The binder covered a patch of a translation elongation factor-like protein from unclassified Elusimicrobiota, where β-strands and a short helical segment present hydrophobic and histidine side chains beside a largely polar loop. The binder was a nanobody (VHH) of 126 residues.

Target sequence: MTTKKDKNDANKKAGKPAGDLPRTPIADITPEQQIVGATFLGKVSHYFSHLHVFGVPLEAPLAVGDTIRVKGHTTDLTQKVEHMQVDHLSVQSAAPGETAAVQVADKVRPGDAVYKV

Starting nanobody: QVQLQESGGGLVQAGGSLRLSCAASGSISSTRPRGWYRQAPGKEREFVAGIGRRGSTKYADSVKGRFTISRDNAKNTVYLQMNSLKPEDTAVYYCAVILLWWTTPDGRSYYDVDYWGQGTQVTVSS

Residues are numbered sequentially along each chain, not by an antibody scheme. In the starting model, the binder's CDR3 lay across target His46, Phe48, Val53 and Ala101 and reached the target loop from Gln85 to His88, while CDR2 met target Asp87, His88, Leu89 and Glu98. All structures were modeled, and the effects on binding are estimates that have not been tested by experiment. Each step was made on the running best and compared with it.

## Step 1: S29T

The CDR1 edit S29T left predicted affinity essentially unchanged. Neither serine nor threonine made a steady contact with the target, so the added methyl group apparently had little to act on. The starting design remained the running best.

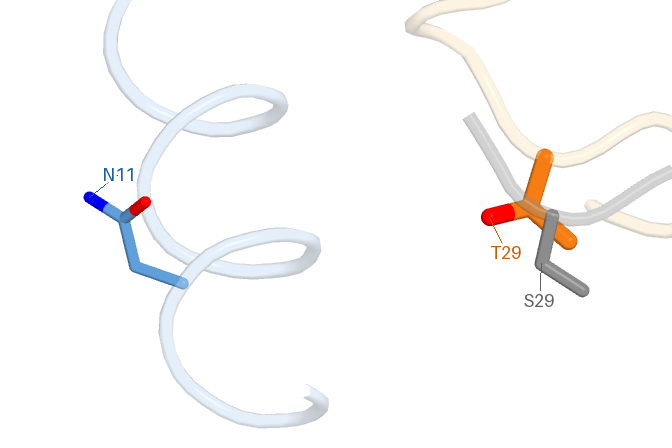
S29T is shown with target Asn11, with the old side chain in gray, the new one in orange and the target in blue. Only one of the repeated predictions is pictured each time, with dashes for its possible hydrogen bonds; the discussion ignores those that don't recur across predictions.

## Step 2: R54M and D112E

With R54M in CDR2 and D112E in CDR3, the design ranked lower, and neither edit was kept. Binder Arg54 had formed a salt bridge with target Glu98 and a hydrogen bond to the backbone of target Ser93. Uncharged methionine made neither and only grazed target Asp87. Binder Glu112 preserved the hydrogen bond to target His46 but lost the packing against Phe48, and the pose shifted. The lost charge pair is a plausible cause, although the edits were not separated.

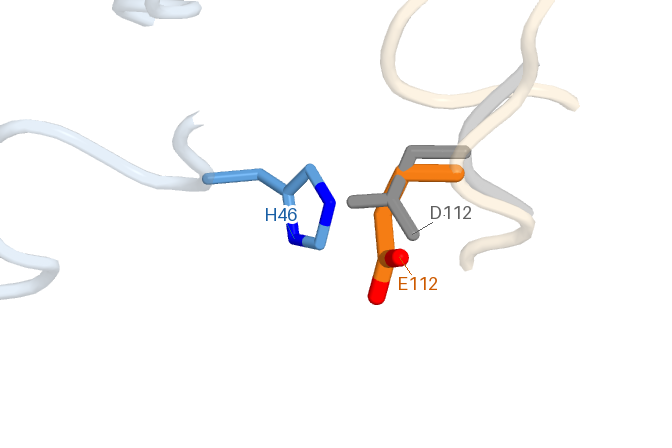
D112E is shown with target His46, with the old binder superposed on the new pose.

## Step 3: Y110V and Y115W

The CDR3 edits Y110V and Y115W were together predicted to destabilize the complex and were dropped. Binder Tyr110 had rested against target Phe48, His50 and Leu51, and the shorter valine no longer reached His50. Binder Trp115 brushed target Asn11, whereas the tyrosine had no steady partner. Binder Thr103 also gained a hydrogen bond to the backbone of target His88. This step alone could not assign the loss to either edit.

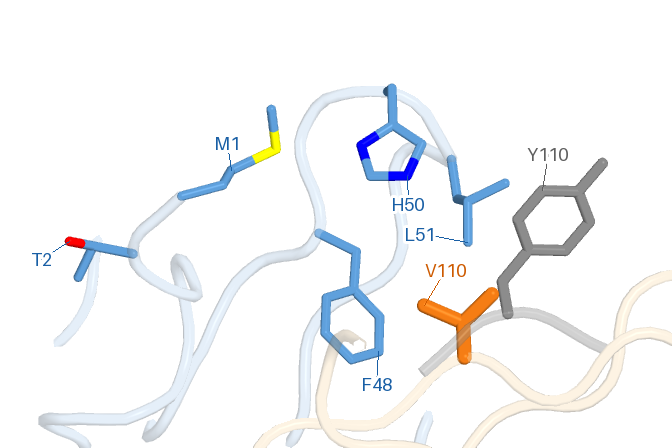
Y110V is shown with target Met1, Thr2, Phe48, His50 and Leu51.

## Step 4: P33K and G52R

Combining P33K in CDR1 with G52R in CDR2 gave a far lower predicted affinity, and both were discarded. Binder Pro33 had packed against target Asp87, with binder Gly52 just within reach of the same residue. The edited binder could not be placed reliably, so its contacts are unknown. Positive charges might seem suited to an aspartate, but these long side chains may simply have lacked room.

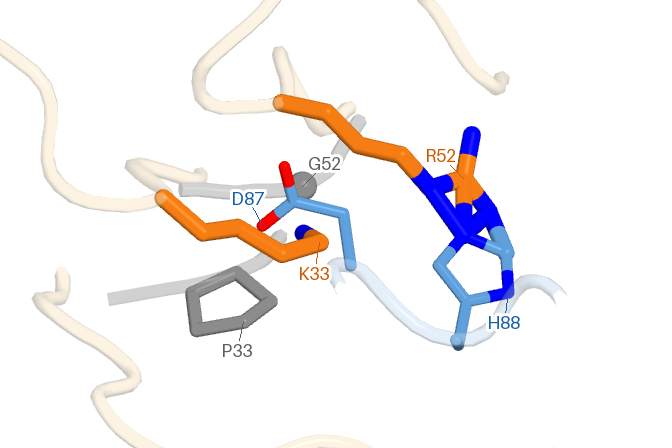
G52R and P33K are shown with target Asp87 and His88.

## Step 5: S56R

S56R, in CDR2, ranked far lower and was not retained. The serine had hydrogen-bonded to target His88 and packed against His88 and Leu89, whereas arginine kept only the Leu89 contact. The binder moved, and its Pro33 came away from target Asp87. A short polar side chain probably fits beside this histidine in a way that a long, charged one cannot.

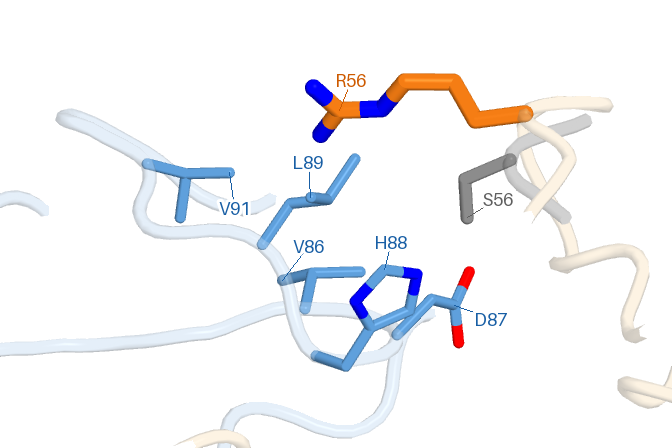
S56R is shown with target Val86, Asp87, His88, Leu89 and Val91.

## Step 6: T57K

The ranking was about the same after T57K in CDR2, so the running best stood. Threonine and lysine alike made only glancing contact with target His88. Unlike its neighbor at position 56, this site appeared peripheral enough to accept extra length and charge.

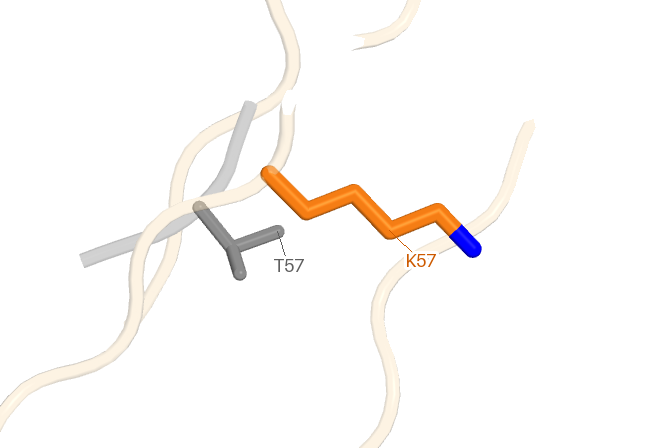
T57K is shown, with no target residue near enough to be drawn.

## Step 7: L100A

The CDR3 edit L100A was predicted to destabilize the complex severely and was rejected. Leucine had lain against target His46, Phe48, Gly55 and Ala101 on the face of the strands. With alanine, the model gave no dependable binding orientation. A methyl group cannot span the same surface, which suggests that the leucine served as a hydrophobic anchor.

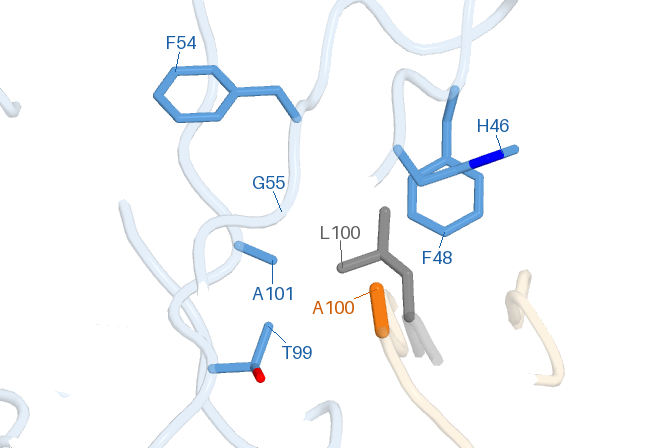
L100A is shown with target His46, Phe48, Phe54, Gly55, Thr99 and Ala101.

## Step 8: S56P and T103E

Predicted affinity was lower with S56P in CDR2 and T103E in CDR3, and the pair was set aside. Binder Pro56, lacking a hydroxyl, touched target Leu89 but no longer engaged His88. Binder Glu103 kept the backbone hydrogen bond to target Gln85 and the packing against His88, and added a hydrogen bond to that histidine. The pose shifted. Loss of the serine's contacts would agree with step 5, but a cost from the glutamate could not be excluded.

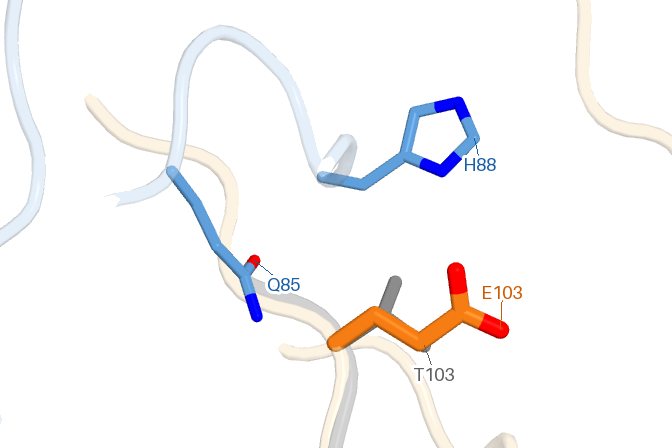
T103E is shown with target Gln85 and His88.

## Step 9: G52S

A design carrying G52S in CDR2 ranked lower, so glycine stayed. Serine packed against target Asp87, which glycine had only skimmed. However, the pose changed, binder Arg54 lost its hydrogen bond to target Ser93, and binder Ser56 left target Leu89. Even a small side chain seemed to displace CDR2, consistent with the crowding proposed in step 4.

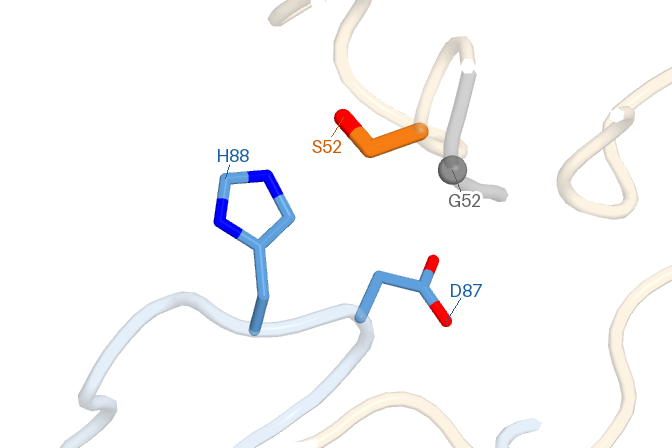
G52S is shown with target Asp87 and His88.

## Step 10: W102M

W102M, in CDR3, lowered predicted affinity and was not adopted. Tryptophan had covered target Phe48, Val53, Gln85, Ala101 and Gln103. Methionine held the hydrophobic partners and added target Leu51, but lost the glutamines. Elsewhere, binder Leu99, Thr104 and Tyr110 gained contacts, while binder Pro33, Leu100 and Thr103 lost packing. A flexible chain may substitute poorly for a flat ring that bridges the hydrophobic patch and its polar rim.

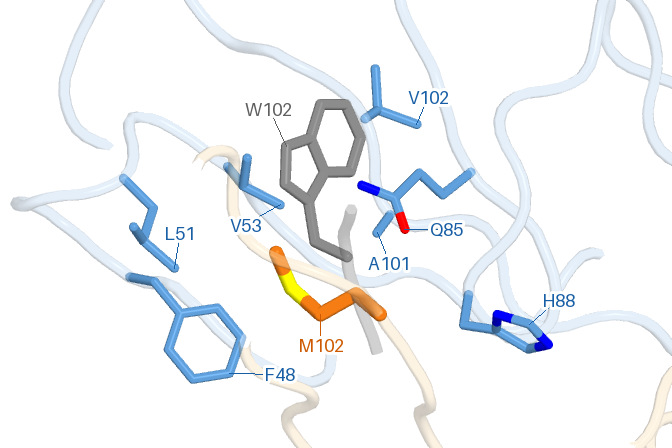
W102M is shown with target Phe48, Leu51, Val53, Gln85, His88, Ala101 and Val102.

## Step 11: R53T and W102Y

R53T in CDR2 and W102Y in CDR3 were together predicted to stabilize the complex, and this design became the running best. Binder Thr53 gave up the arginine's contacts with target Gly97 and Glu98, kept the backbone hydrogen bond to target Asp87, and added a side-chain bond to it. Binder Tyr102 preserved most of the tryptophan's packing, reached target Leu51 and hydrogen-bonded to Gln103. Binder Thr104 also settled against target Leu51. Both new hydroxyls found polar partners, so either edit or both could account for the gain.

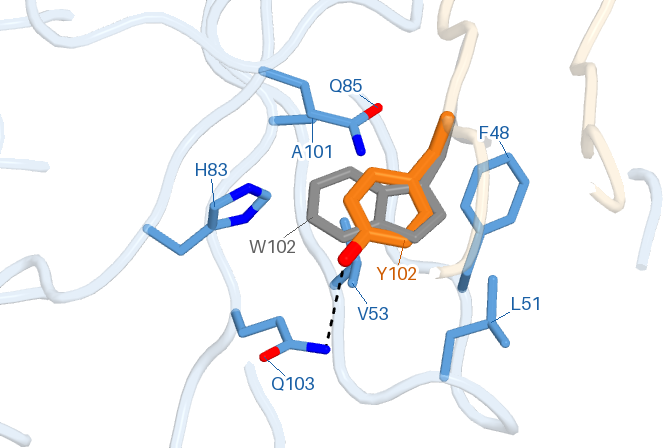
W102Y is shown with target Phe48, Leu51, Val53, His83, Gln85, Ala101 and Gln103.

## Step 12: L99F

After L99F in CDR3, predicted affinity was much lower, and leucine was retained. Leucine had packed against target Ser45, and phenylalanine extended this contact to His46. The binder shifted, however, and its Tyr102 lost target Ala101. The ring may have been too bulky to fit without disturbing the rest of CDR3.

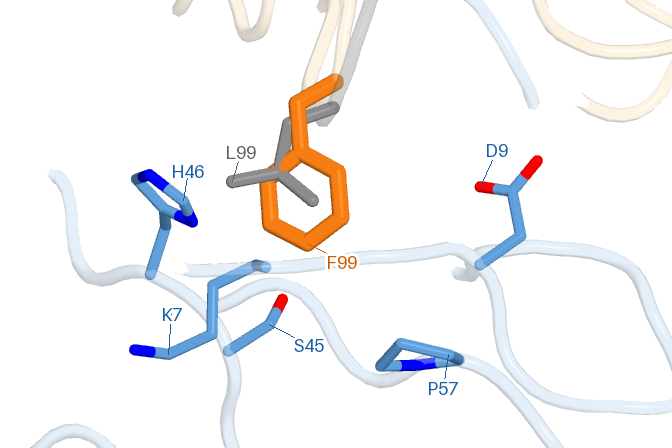
L99F is shown with target Lys7, Asp9, Ser45, His46 and Pro57.

## Step 13: Y111F

The CDR3 edit Y111F ranked higher and was carried forward. With or without its hydroxyl, the ring only grazed target Phe48, and the other change was a loss of packing between binder Tyr102 and target Ala101. The contacts did not explain the improvement.

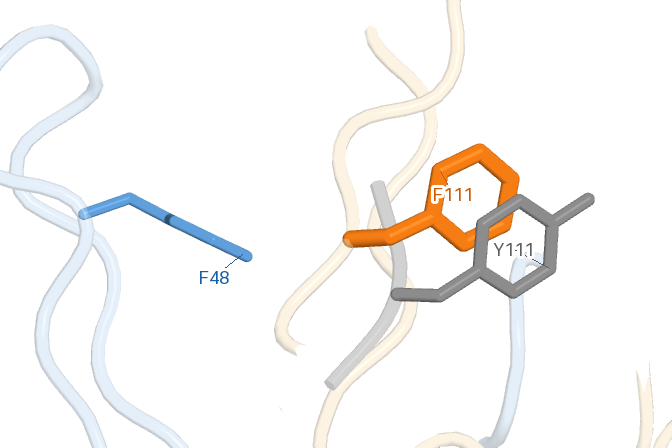
Y111F is shown with target Phe48.

## Step 14: D112A

Predicted affinity was higher with D112A in CDR3, which joined the running best. Aspartate had hydrogen-bonded to and packed against target His46. Alanine gave up the bond and, in a shifted pose, packed against both target His46 and Phe48. A carboxylate is costly to remove from water, and the hydrogen bond may not have repaid that cost beside these rings. The glutamate in step 2 would have shared this drawback.

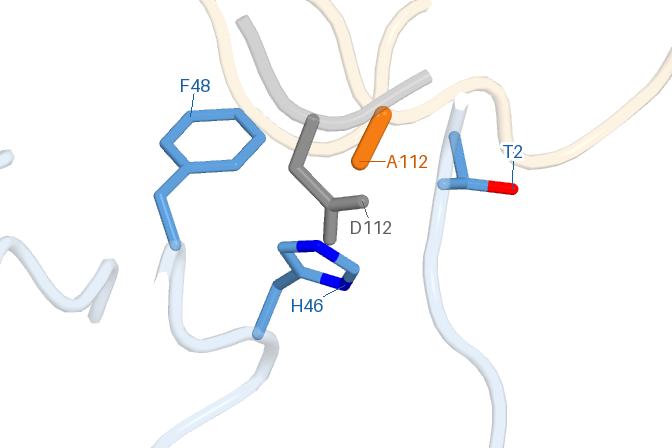
D112A is shown with target Thr2, His46 and Phe48.

## Step 15: R54W

R54W, in CDR2, was predicted to destabilize the complex strongly and was discarded. Tryptophan still packed against target Glu98 and hydrogen-bonded to it, but the salt bridge and the bond to the target Ser93 backbone were gone. The pose moved, separating binder Pro33 from target Asp87. Together with step 2, this pointed to a need for arginine's charge and reach.

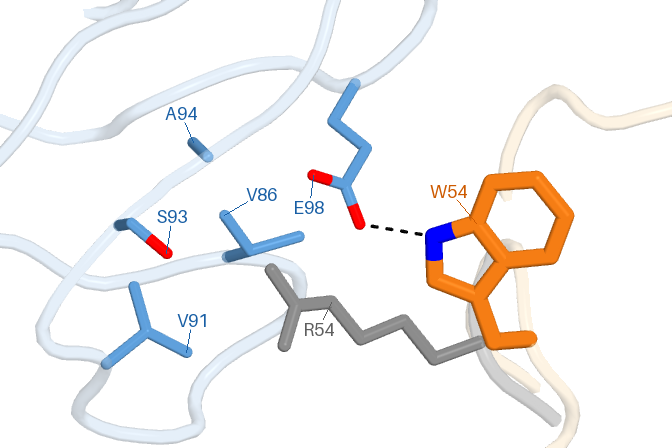
R54W is shown with target Val86, Val91, Ser93, Ala94 and Glu98.

## Step 16: Y110V

Made alone, the CDR3 edit Y110V had no appreciable effect on the ranking, and the running best kept its tyrosine. Valine again held target Phe48 and Leu51 and lost His50, a contact that therefore seemed dispensable. The decline in step 3 may have come from Y115W or from the combination, although the surrounding design had since changed.

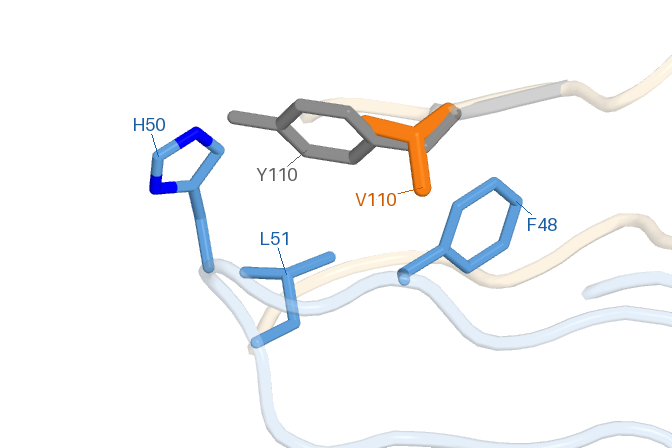
Y110V is shown with target Phe48, His50 and Leu51.

## Step 17: T103P

The design with T103P in CDR3 ranked far lower and was rejected. Threonine had packed against target His88 and hydrogen-bonded through its backbone to target Gln85. No reliable pose emerged with proline. Because proline lacks an amide hydrogen and restricts the main chain, it may have disrupted a backbone arrangement that both threonine and the glutamate of step 8 allowed.

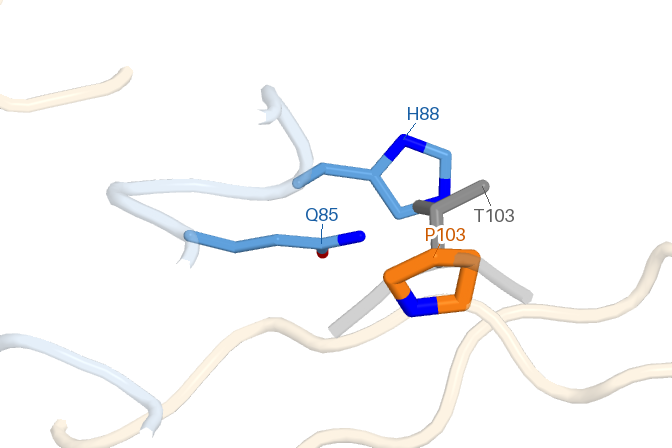
T103P is shown with target Gln85 and His88.

## Step 18: K58T and L99Y

Pairing K58T in CDR2 with L99Y in CDR3 lowered predicted affinity, and neither was kept. Binder Thr58 packed against and hydrogen-bonded to target His88, which lysine had scarcely reached. Binder Tyr99 kept target Ser45 and added packing and a hydrogen bond with His46. Yet the pose shifted, and binder Ser56 lost its bond to target His88. Crowding at position 99 would echo step 12, although competition for His88 was also possible.

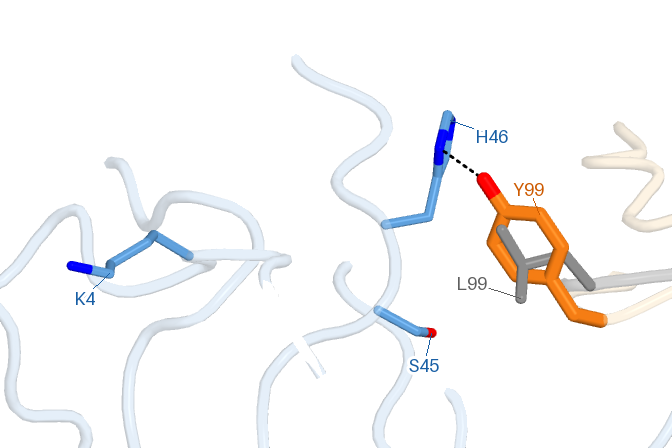
L99Y is shown with target Lys4, Ser45 and His46.

## The resulting design

The best design overall was that of step 14, carrying R53T, W102Y, Y111F and D112A. It ranked far higher than the starting nanobody, and its interface was predicted with confidence.

Final nanobody: QVQLQESGGGLVQAGGSLRLSCAASGSISSTRPRGWYRQAPGKEREFVAGIGTRGSTKYADSVKGRFTISRDNAKNTVYLQMNSLKPEDTAVYYCAVILLWYTTPDGRSYFAVDYWGQGTQVTVSS

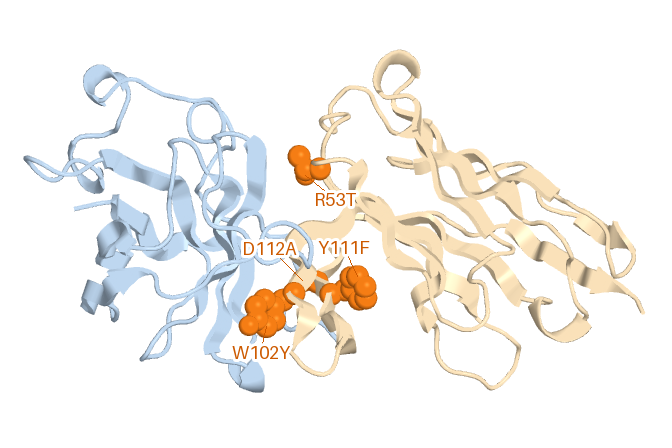
The whole final complex is shown with the target in pale blue, the binder in pale orange and the side chains that differ from the start as orange spheres.

## What the predictions favor

On the target surface around His46 and Phe48, the predictions favored closely fitted, mostly nonpolar side chains. In the binder, these were leucine at 100 as the apparent anchor, an aromatic ring at 102, and alanine rather than an acid at 112. Binder position 110 accepted tyrosine or valine, and phenylalanine was preferred to tyrosine at 111 for no evident reason.

On the polar side, the favored design paired binder Arg54 with target Glu98 and Ser93, and the small binder Ser56 with target His88. Binder Pro33 and Thr53 met target Asp87, although Thr53 was tested only alongside Tyr102. Backbone hydrogen bonds joined binder Thr103 to target Gln85 and binder Trp101, which was never edited, to target His88.

The binder changes to avoid, according to the predictions, were adding a side chain at 52, removing the charge at 54, placing a long side chain at 56 or an aromatic ring at 99, truncating 100, and introducing proline at 103. A new local contact generally did not pay when it displaced those already holding the binder in place.